A lone lysine stands among several acidic residues and a run of aliphatic side chains at this site on a bacterial NadR/Ttd14 AAA domain-containing protein. The binder was a 126-residue nanobody, and both chains are numbered sequentially. All structures and binding outcomes here were predicted by computation, and none came from an experiment.

Target sequence: MAGNLKVGVVGACGTGKSELVTRLKKRGIDAHHIAQEHSYTPHMWQIVTNPDILIYLKVSFNVSLERKNFNLTFDEFNEQLQRLRHAEAHADLIINTDSLTPDEVFEDVMTSLLEI

Starting nanobody: QVQLQESGGGLVMTGGSLRLSCAVSGRVFFIQDIAWFRQAPGKEREFVSGMVWGSGSTYSADSVKDRFTISRDKTKNTVYLQMNSLKPEDTAVYYCAATPDTDSARRYSEDFYRYWGQGTQVTVSS

Co-folded model of the target and the binder:
């Protein structure tokens, strides 16, 4: 493990950010869920958290709807993606969650973090 | 965050061989895939050969899979493209590219790759 690094997690609704952060915290990792998808400030993730490692979780619109019991429109989903563009461009690790369970996402992240 | 630098290009006769190198530096531990692309004059950049960083599994375009081999030296963070039986249509600028993205369905597309080298020219003469 590369020291006591601060890990930030961003992504659109339905990506499982909170579930990943919870699992990382149980392993003693300084992990933070960052609600960048709701911010009009593109780099809010840097202002509020400034993580050493940024993880971006991806999801397609249809999978997002299936995972969340929301009335989220396609336009609203795309607005979330637009708000996330700066974070996506600066992410150290990007994971497409469409075909992954929360446990599989956690294991992929842990594999990458342990190689530090 | 990640820097890539190609080398090993040059002029070679049809049927000859070249070995390209890509030196990888920076935050290399988050690289998921690394690949070679090429761009011939007047054409779009196209995928050549790639590798999953962690496992070392490789994948190549059908047009080169019998002639080109991607490999790496973990101790030097260097990736190689061994090009054999070269043809004039292999003439192009060859680029090394890397991505932190795990979406394996996109590994053949240039927009999947975030980090790019400056390229090295390969010219195959008749």
């Amino acid at each position: 493990m590369a020291g006591n690094l601060k890990v930030g997690v961003v992504g659109a609704c339905g990506t499982g950010k909170s579930e990943l952060v919870t699992r990382l915290k149980k392993r003693g990792i300084d992990a933070h869920h960052i609600a960048q998808e709701h911010s009009y400030t593109p780099h809010m993730w840097q202002i509020v958290t400034n993580p050493d490692i940024l993880i971006y979780l991806k999801v397609s619109f249809n999978v997002s709807l299936e995972r969340k019991n929301f009335n989220l429109t396609f336009d609203e989903f795309n607005e979330q993606l637009q708000r996330l563009r700066h974070a996506e461009a600066h992410a150290d690790l990007i994971i497409n969650t469409d075909s992954l369970t929360p446990d599989e996402v956690f294991e992929d992240v842990m594999t990458s973090l342990l190689e530090i | 965050q990640v820097q890539l630098q190609e080398s090993g290009g040059g002029l070679v006769m049809t049927g000859g061989s070249l070995r390209l190198s890509c030196a990888v530096s920076g935050r290399v531990f988050f690289i998921q895939d690394i690949a070679w692309f090429r761009q011939a004059p007047g054409k779009e950049r196209e995928f050549v050969s790639g590798m999953v960083w962690g496992s070392g599994s490789t994948y190549s375009a059908d047009s080169v899979k019998d002639r080109f081999t991607i490999s790496r030296d973990k101790t030097k963070n260097t990736v190689y493209l061994q090009m054999n039986s070269l043809k004039p249509e292999d003439t192009a600028v060859y680029y090394c590219a890397a991505t932190p993205d795990t979406d394996s369905a996109r590994r053949y597309s240039e927009d999947f790759y975030r980090y790019w080298g400056q390229g090295t020219q390969v010219t195959v003469s008749s």

Edits always refer to the nanobody. Each mutant was built on and compared with the best design so far, called the reference. The first reference was the starting nanobody, which could not be placed reliably on the target.

## Mutant 1

D101E and R114W, both in CDR3, weakened the modelled interaction. They lengthened an acid and replaced a cation with a bulky aromatic, but with the pose still uncertain, no contact could explain the loss.

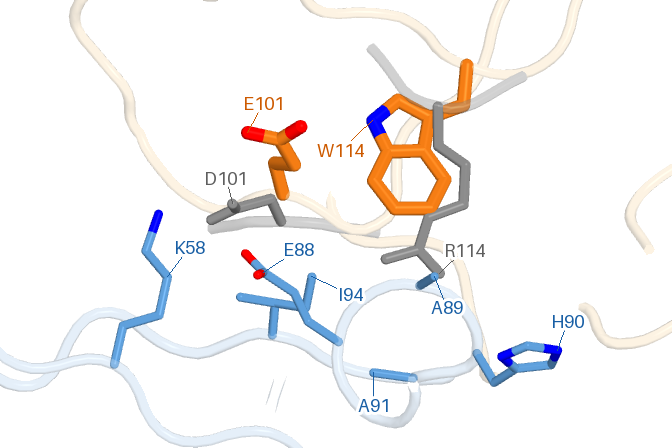
R114W and D101E near target K58, A89 and I94, with old side chains in gray, new ones in orange and target residues in blue. Throughout, dashed lines are the polar contacts of just the one model drawn; a bond that most other predictions lack is treated as absent in the text.

## Mutant 2

With R27P in CDR1 and P100E and D101Y in CDR3, the modelled interaction was weaker. One loop gained a rigid proline and the other lost one, and no dependable binding mode emerged.

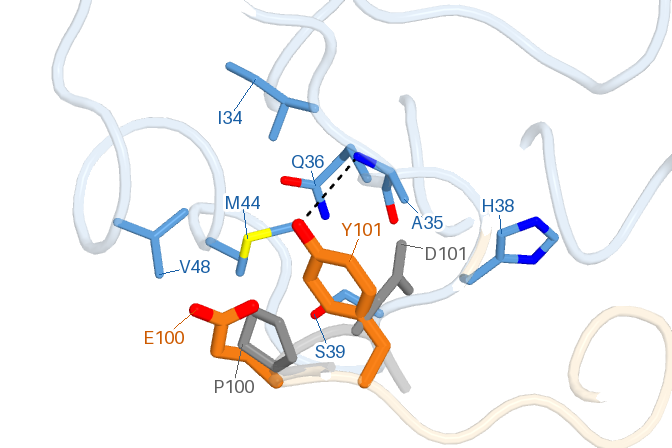
D101Y and P100E with target Q36, H38 and M44, the old binder overlaid on the new pose.

## Mutant 3

F29W and F30I gave a weaker modelled interaction. Both CDR1 positions stayed hydrophobic, one larger and one smaller, and the nanobody's placement remained unresolved.

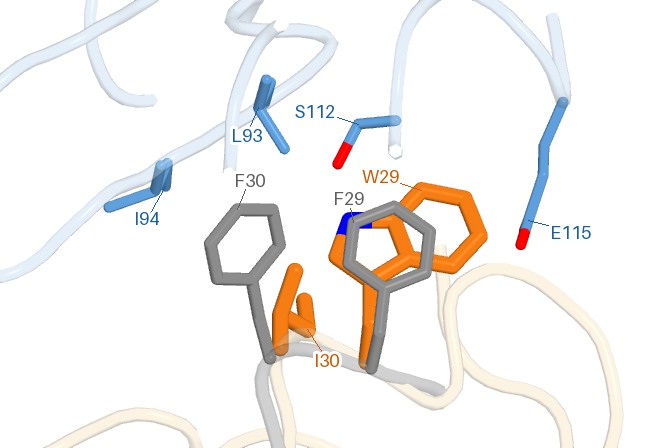
F30I and F29W with target L93, S112 and E115, the old binder overlaid on the new pose.

## Mutant 4

Combining R27K in CDR1 with R106W in CDR3 weakened the modelled interaction. The first kept its charge and the second became aromatic, but neither had contacts certain enough to interpret.

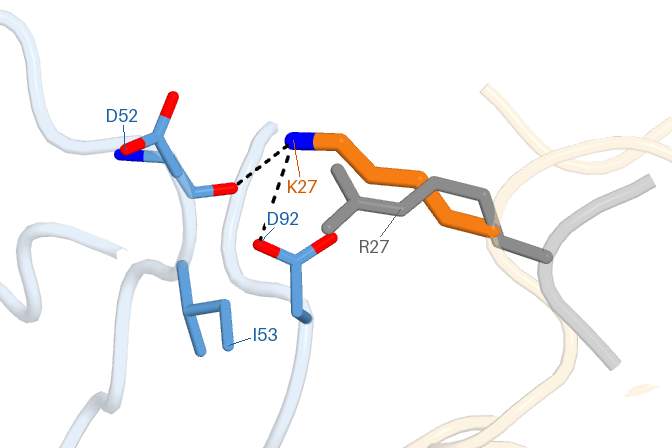
R27K near target D52, I53 and D92.

## Mutant 5

After F29M in CDR1 and T102H and R114V in CDR3, the modelled interaction was weaker. The pose was again unreliable, leaving the cause unknown.

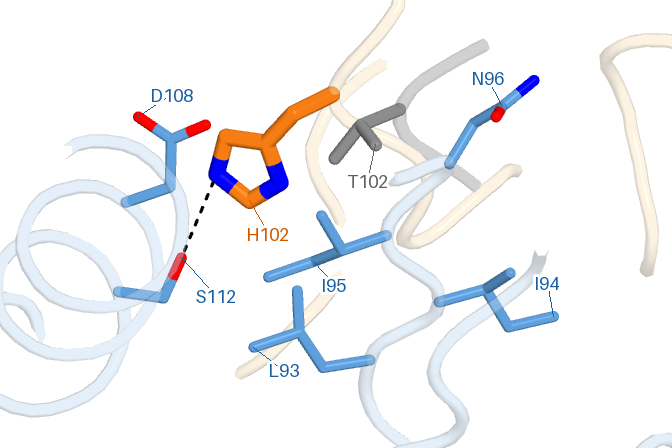
T102H near target I95, N96 and D108.

## Mutant 6

F30Y alone weakened the modelled interaction. The added hydroxyl was thus unfavorable at this CDR1 position, although no trustworthy pose showed why.

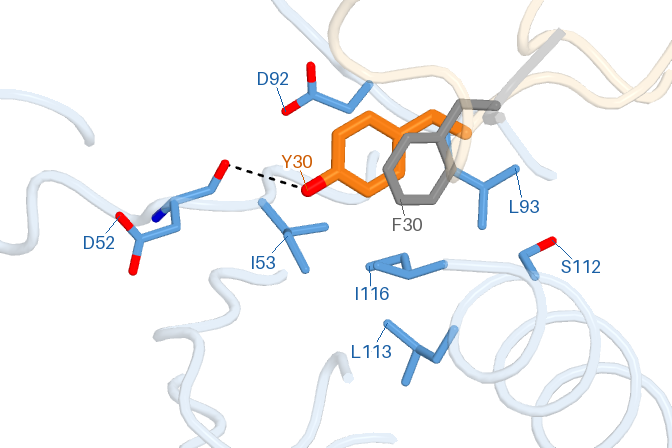
F30Y near target I53, L93 and I116.

## Mutant 7

Q32R in CDR1, with P100N and D101E in CDR3, made the modelled interaction far stronger, and this mutant became the reference. A defined pose appeared. The nanobody's R32 formed a salt bridge with target D108, hydrogen-bonded to target S112 and lay against target L93. Its E101 paired with target K58 and rested on target I94.

The nanobody's N100 hydrogen-bonded to the backbone of target A91 and D92 and made a main-chain hydrogen bond with target I94. Proline lacks a backbone NH, so its removal may have helped CDR3 pair with this strand. No edit could be credited alone, and D101E had also been part of the weaker mutant 1.

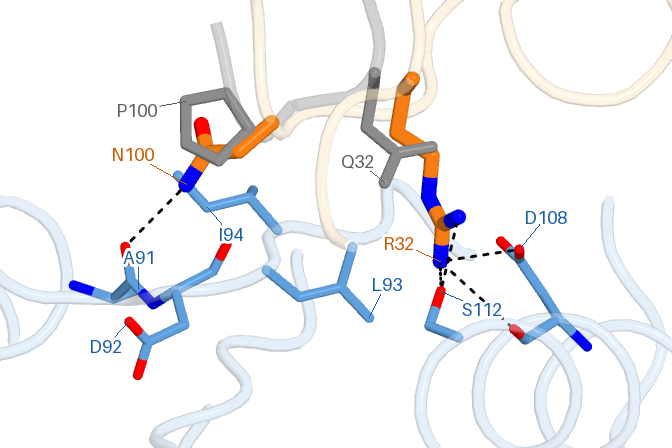
P100N and Q32R with target A91, D92, I94, D108 and S112.

## Mutant 8

F29Y and F30Y in CDR1, plus Y115L in CDR3, left the modelled interaction far weaker. The defined pose was lost. In the reference, the nanobody's F29 had touched target E115 and I116, while its F30 nestled among target I53, D92, L93, S112 and I116. Its Y115 had no consistent partner. A hydroxyl may suit the largely nonpolar surroundings of F30 poorly, in keeping with mutant 6, but the other edits could have contributed.

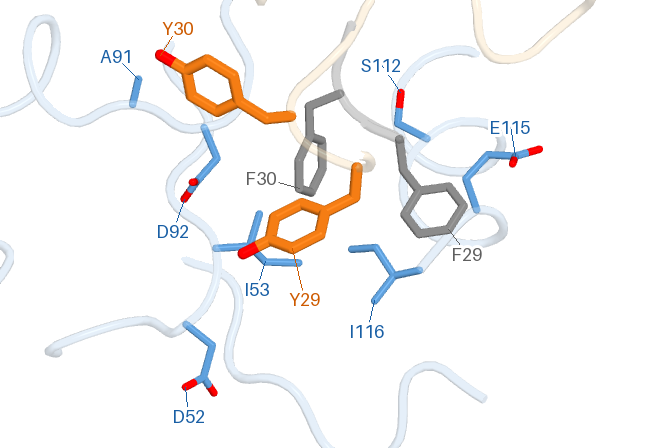
F30Y and F29Y near target I53, D92, E115 and I116.

## Mutant 9

The modelled interaction strengthened with F29Q in CDR1 and D103G in CDR3, and both were carried forward. The nanobody's Q29 kept the contact with target I116, though not with target E115. Glycine gave up the aspartate's hydrogen bond to target N96, but the neighboring nanobody residue T102 now packed against target I95 and hydrogen-bonded to the backbone of target N96. A flexible glycine may have let the loop settle closer, although the two edits were not separated.

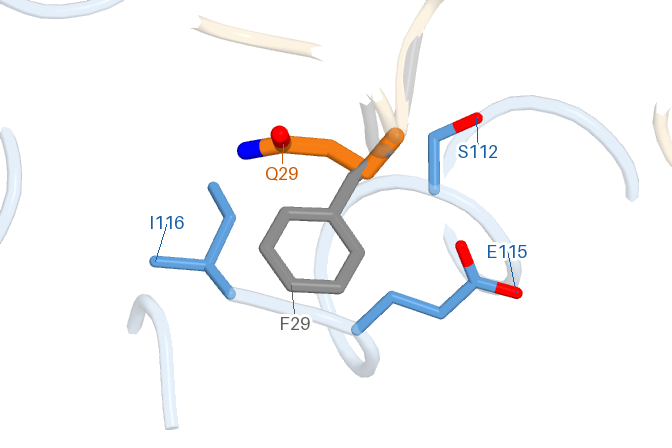
F29Q with target S112, E115 and I116.

## Mutant 10

T99I strengthened the modelled interaction and gave the next reference. Neither side chain at this CDR3 position made lasting contact with the target, so the effect was probably indirect, through loop shape. The nanobody's T102 exchanged its earlier bond to target N96 for a backbone-to-backbone one, and gained packing and a hydrogen bond with target D108. The nanobody's R106 also no longer lay close to the like-charged target K58.

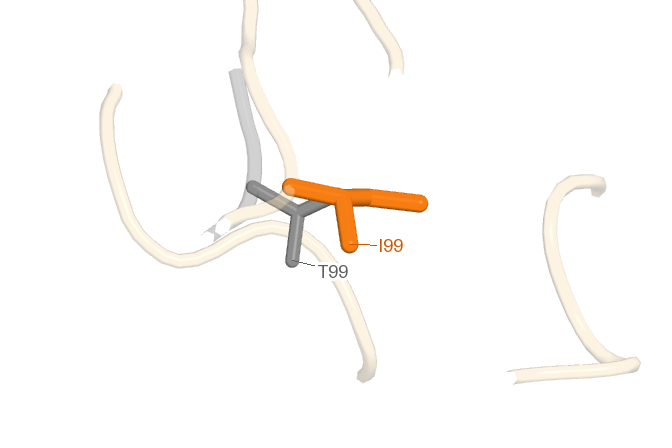
T99I, with no target residue close enough to be drawn.

## Mutant 11

N100T and Y115H, both in CDR3, weakened the modelled interaction greatly. Threonine retained the main-chain bond to target I94 but lost the asparagine's hydrogen bonds to the backbone of target A91 and D92, plausibly because it is shorter and has no amide. Histidine lost the tyrosine's glancing contact with those same residues. The nanobody's Q29 also lost a backbone hydrogen bond to target S112, and new packing between its R114 and target I94 did not compensate.

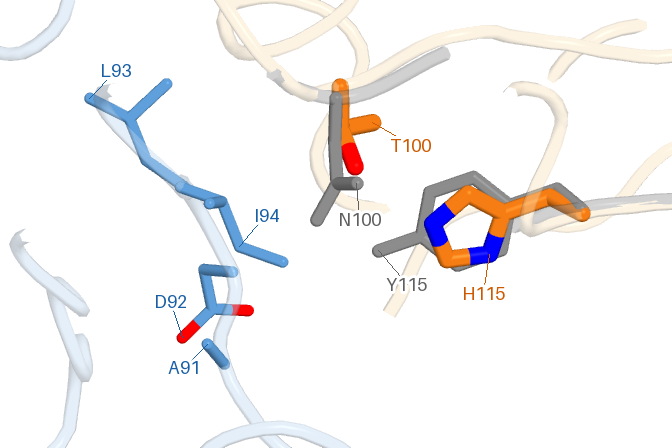
N100T and Y115H with target A91, D92, L93 and I94.

## Mutant 12

I34L in CDR1 and V52I in CDR2 left the modelled interaction essentially unchanged, so the reference was kept. Both were conservative aliphatic swaps at positions that did not engage the target before or after.

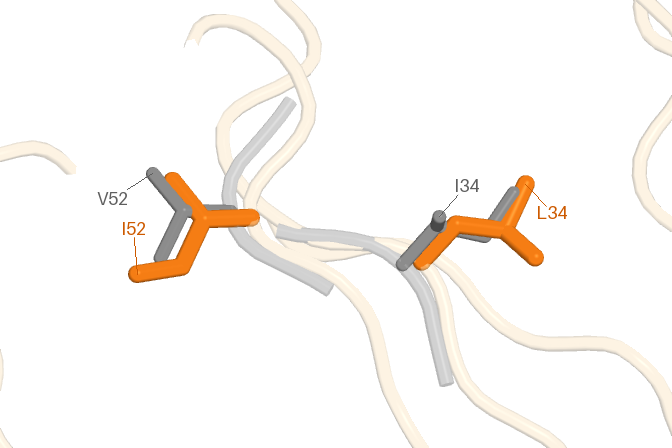
I34L and V52I, with no target residue near enough to show.

## Mutant 13

V52I by itself made no appreciable difference to the modelled interaction and was not retained. The extra carbon found no partner on the target.

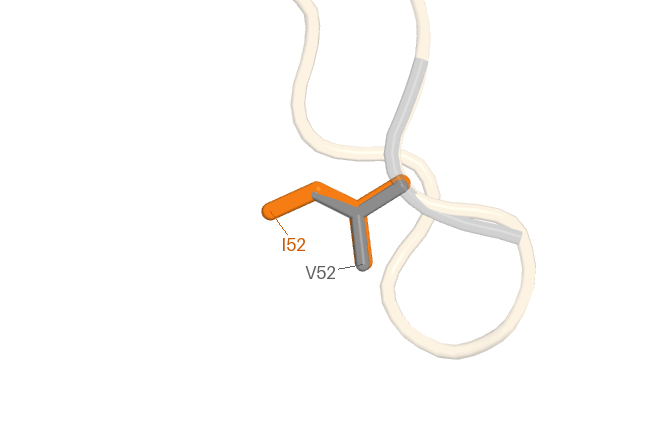
V52I, with no target residue within drawing range.

## Mutant 14

With Q29F in CDR1 and R114K in CDR3, the modelled interaction became much weaker. Phenylalanine still touched target E115 and I116 but lost the packing and backbone hydrogen bond with target S112. Lysine preserved the arginine's hydrogen bonds to the backbone of target A89 and A91. Farther off, the nanobody's F30 gained contact with target I116, while its T102 lost packing on target I95 and hydrogen bonds to target N96 and D108. These shifts suggested a less snug fit of both loops, which could not be assigned to either edit.

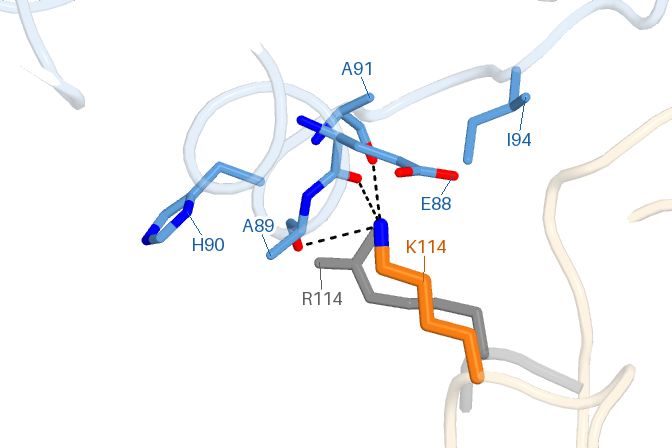
R114K with target A89, H90 and A91.

## Mutant 15

G103R in CDR3 produced a weaker modelled interaction. Glycine had only brushed target N96, whereas arginine reached target L100, yet the nanobody's Q29 lost its backbone hydrogen bond to target S112. Since the aspartate here had also been removed in a stronger mutant, the position may favor flexibility over a side-chain contact.

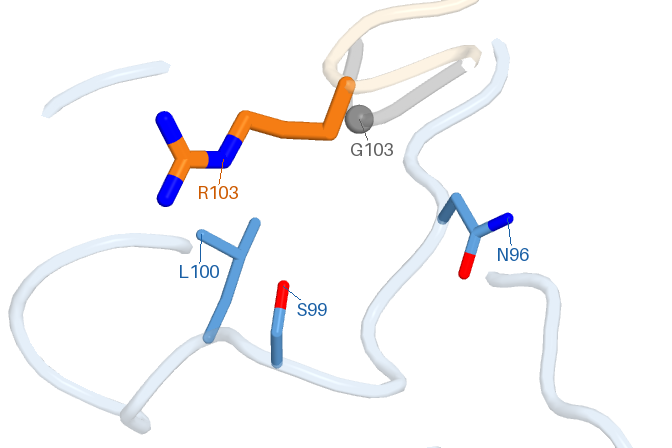
G103R with target N96, S99 and L100.

## Mutant 16

V52I in CDR2 together with A105G in CDR3 weakened the modelled interaction. Neither position contacted the target consistently, and the neutral result for V52I alone pointed to A105G. The nanobody's E101 and T102 formed new hydrogen bonds with target N96, but T102 lost its backbone-to-backbone pairing there and its hold on target D108. A glycine at this point may have loosened the loop.

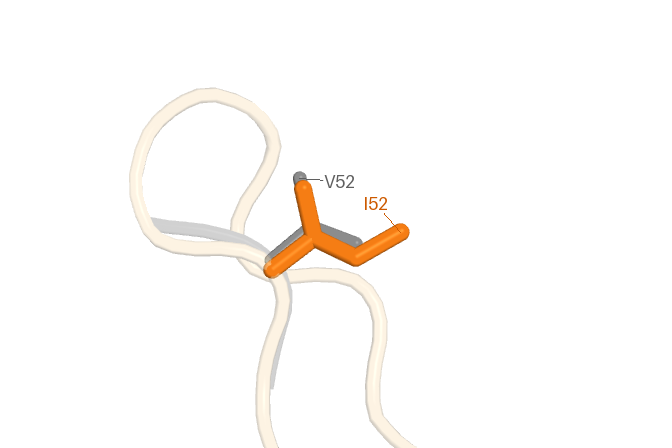
V52I, with no target residue nearby to draw.

## The final design

Mutant 10 was the best overall, carrying F29Q, Q32R, T99I, P100N, D101E and D103G. Its modelled interaction was far stronger than that of the starting nanobody, and its interface was predicted with moderate confidence.

Final nanobody: QVQLQESGGGLVMTGGSLRLSCAVSGRVQFIRDIAWFRQAPGKEREFVSGMVWGSGSTYSADSVKDRFTISRDKTKNTVYLQMNSLKPEDTAVYYCAAINETGSARRYSEDFYRYWGQGTQVTVSS

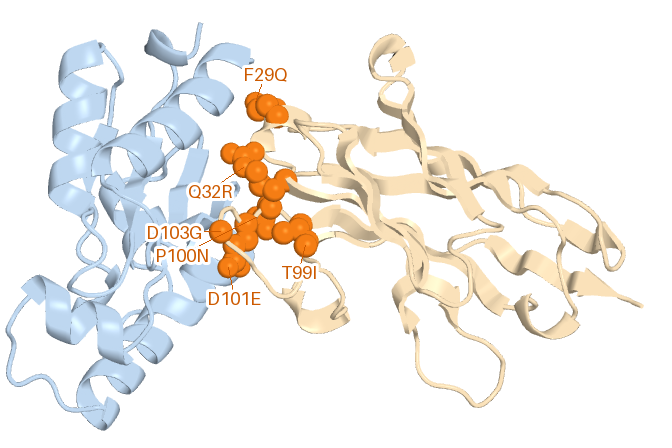
The whole final complex, with the target in pale blue, the nanobody in pale orange and side chains that differ from the start as orange spheres.

The predictions favored a CDR3 that paired with the target's I94–N96 strand. On the nanobody, this meant an amide at 100 to reach the target backbone, an acid at 101 for target K58, and threonine at 102 for target I95 and D108. Isoleucine at 99 and glycine at 103 appeared to support that arrangement, while R114 bonded to the backbone of target A89 and A91.

In CDR1, the favored design placed arginines at 27 and 32 against target D92 and D108, phenylalanine at 30 against target I53 and L93, and glutamine at 29 beside target S112.

The predictions argued directly against tyrosine at nanobody position 30 and arginine at 103, and probably against glycine at 105. Replacing N100, R114 or Y115, or restoring F29, also accompanied weaker modelled binding, though only in combination with other edits.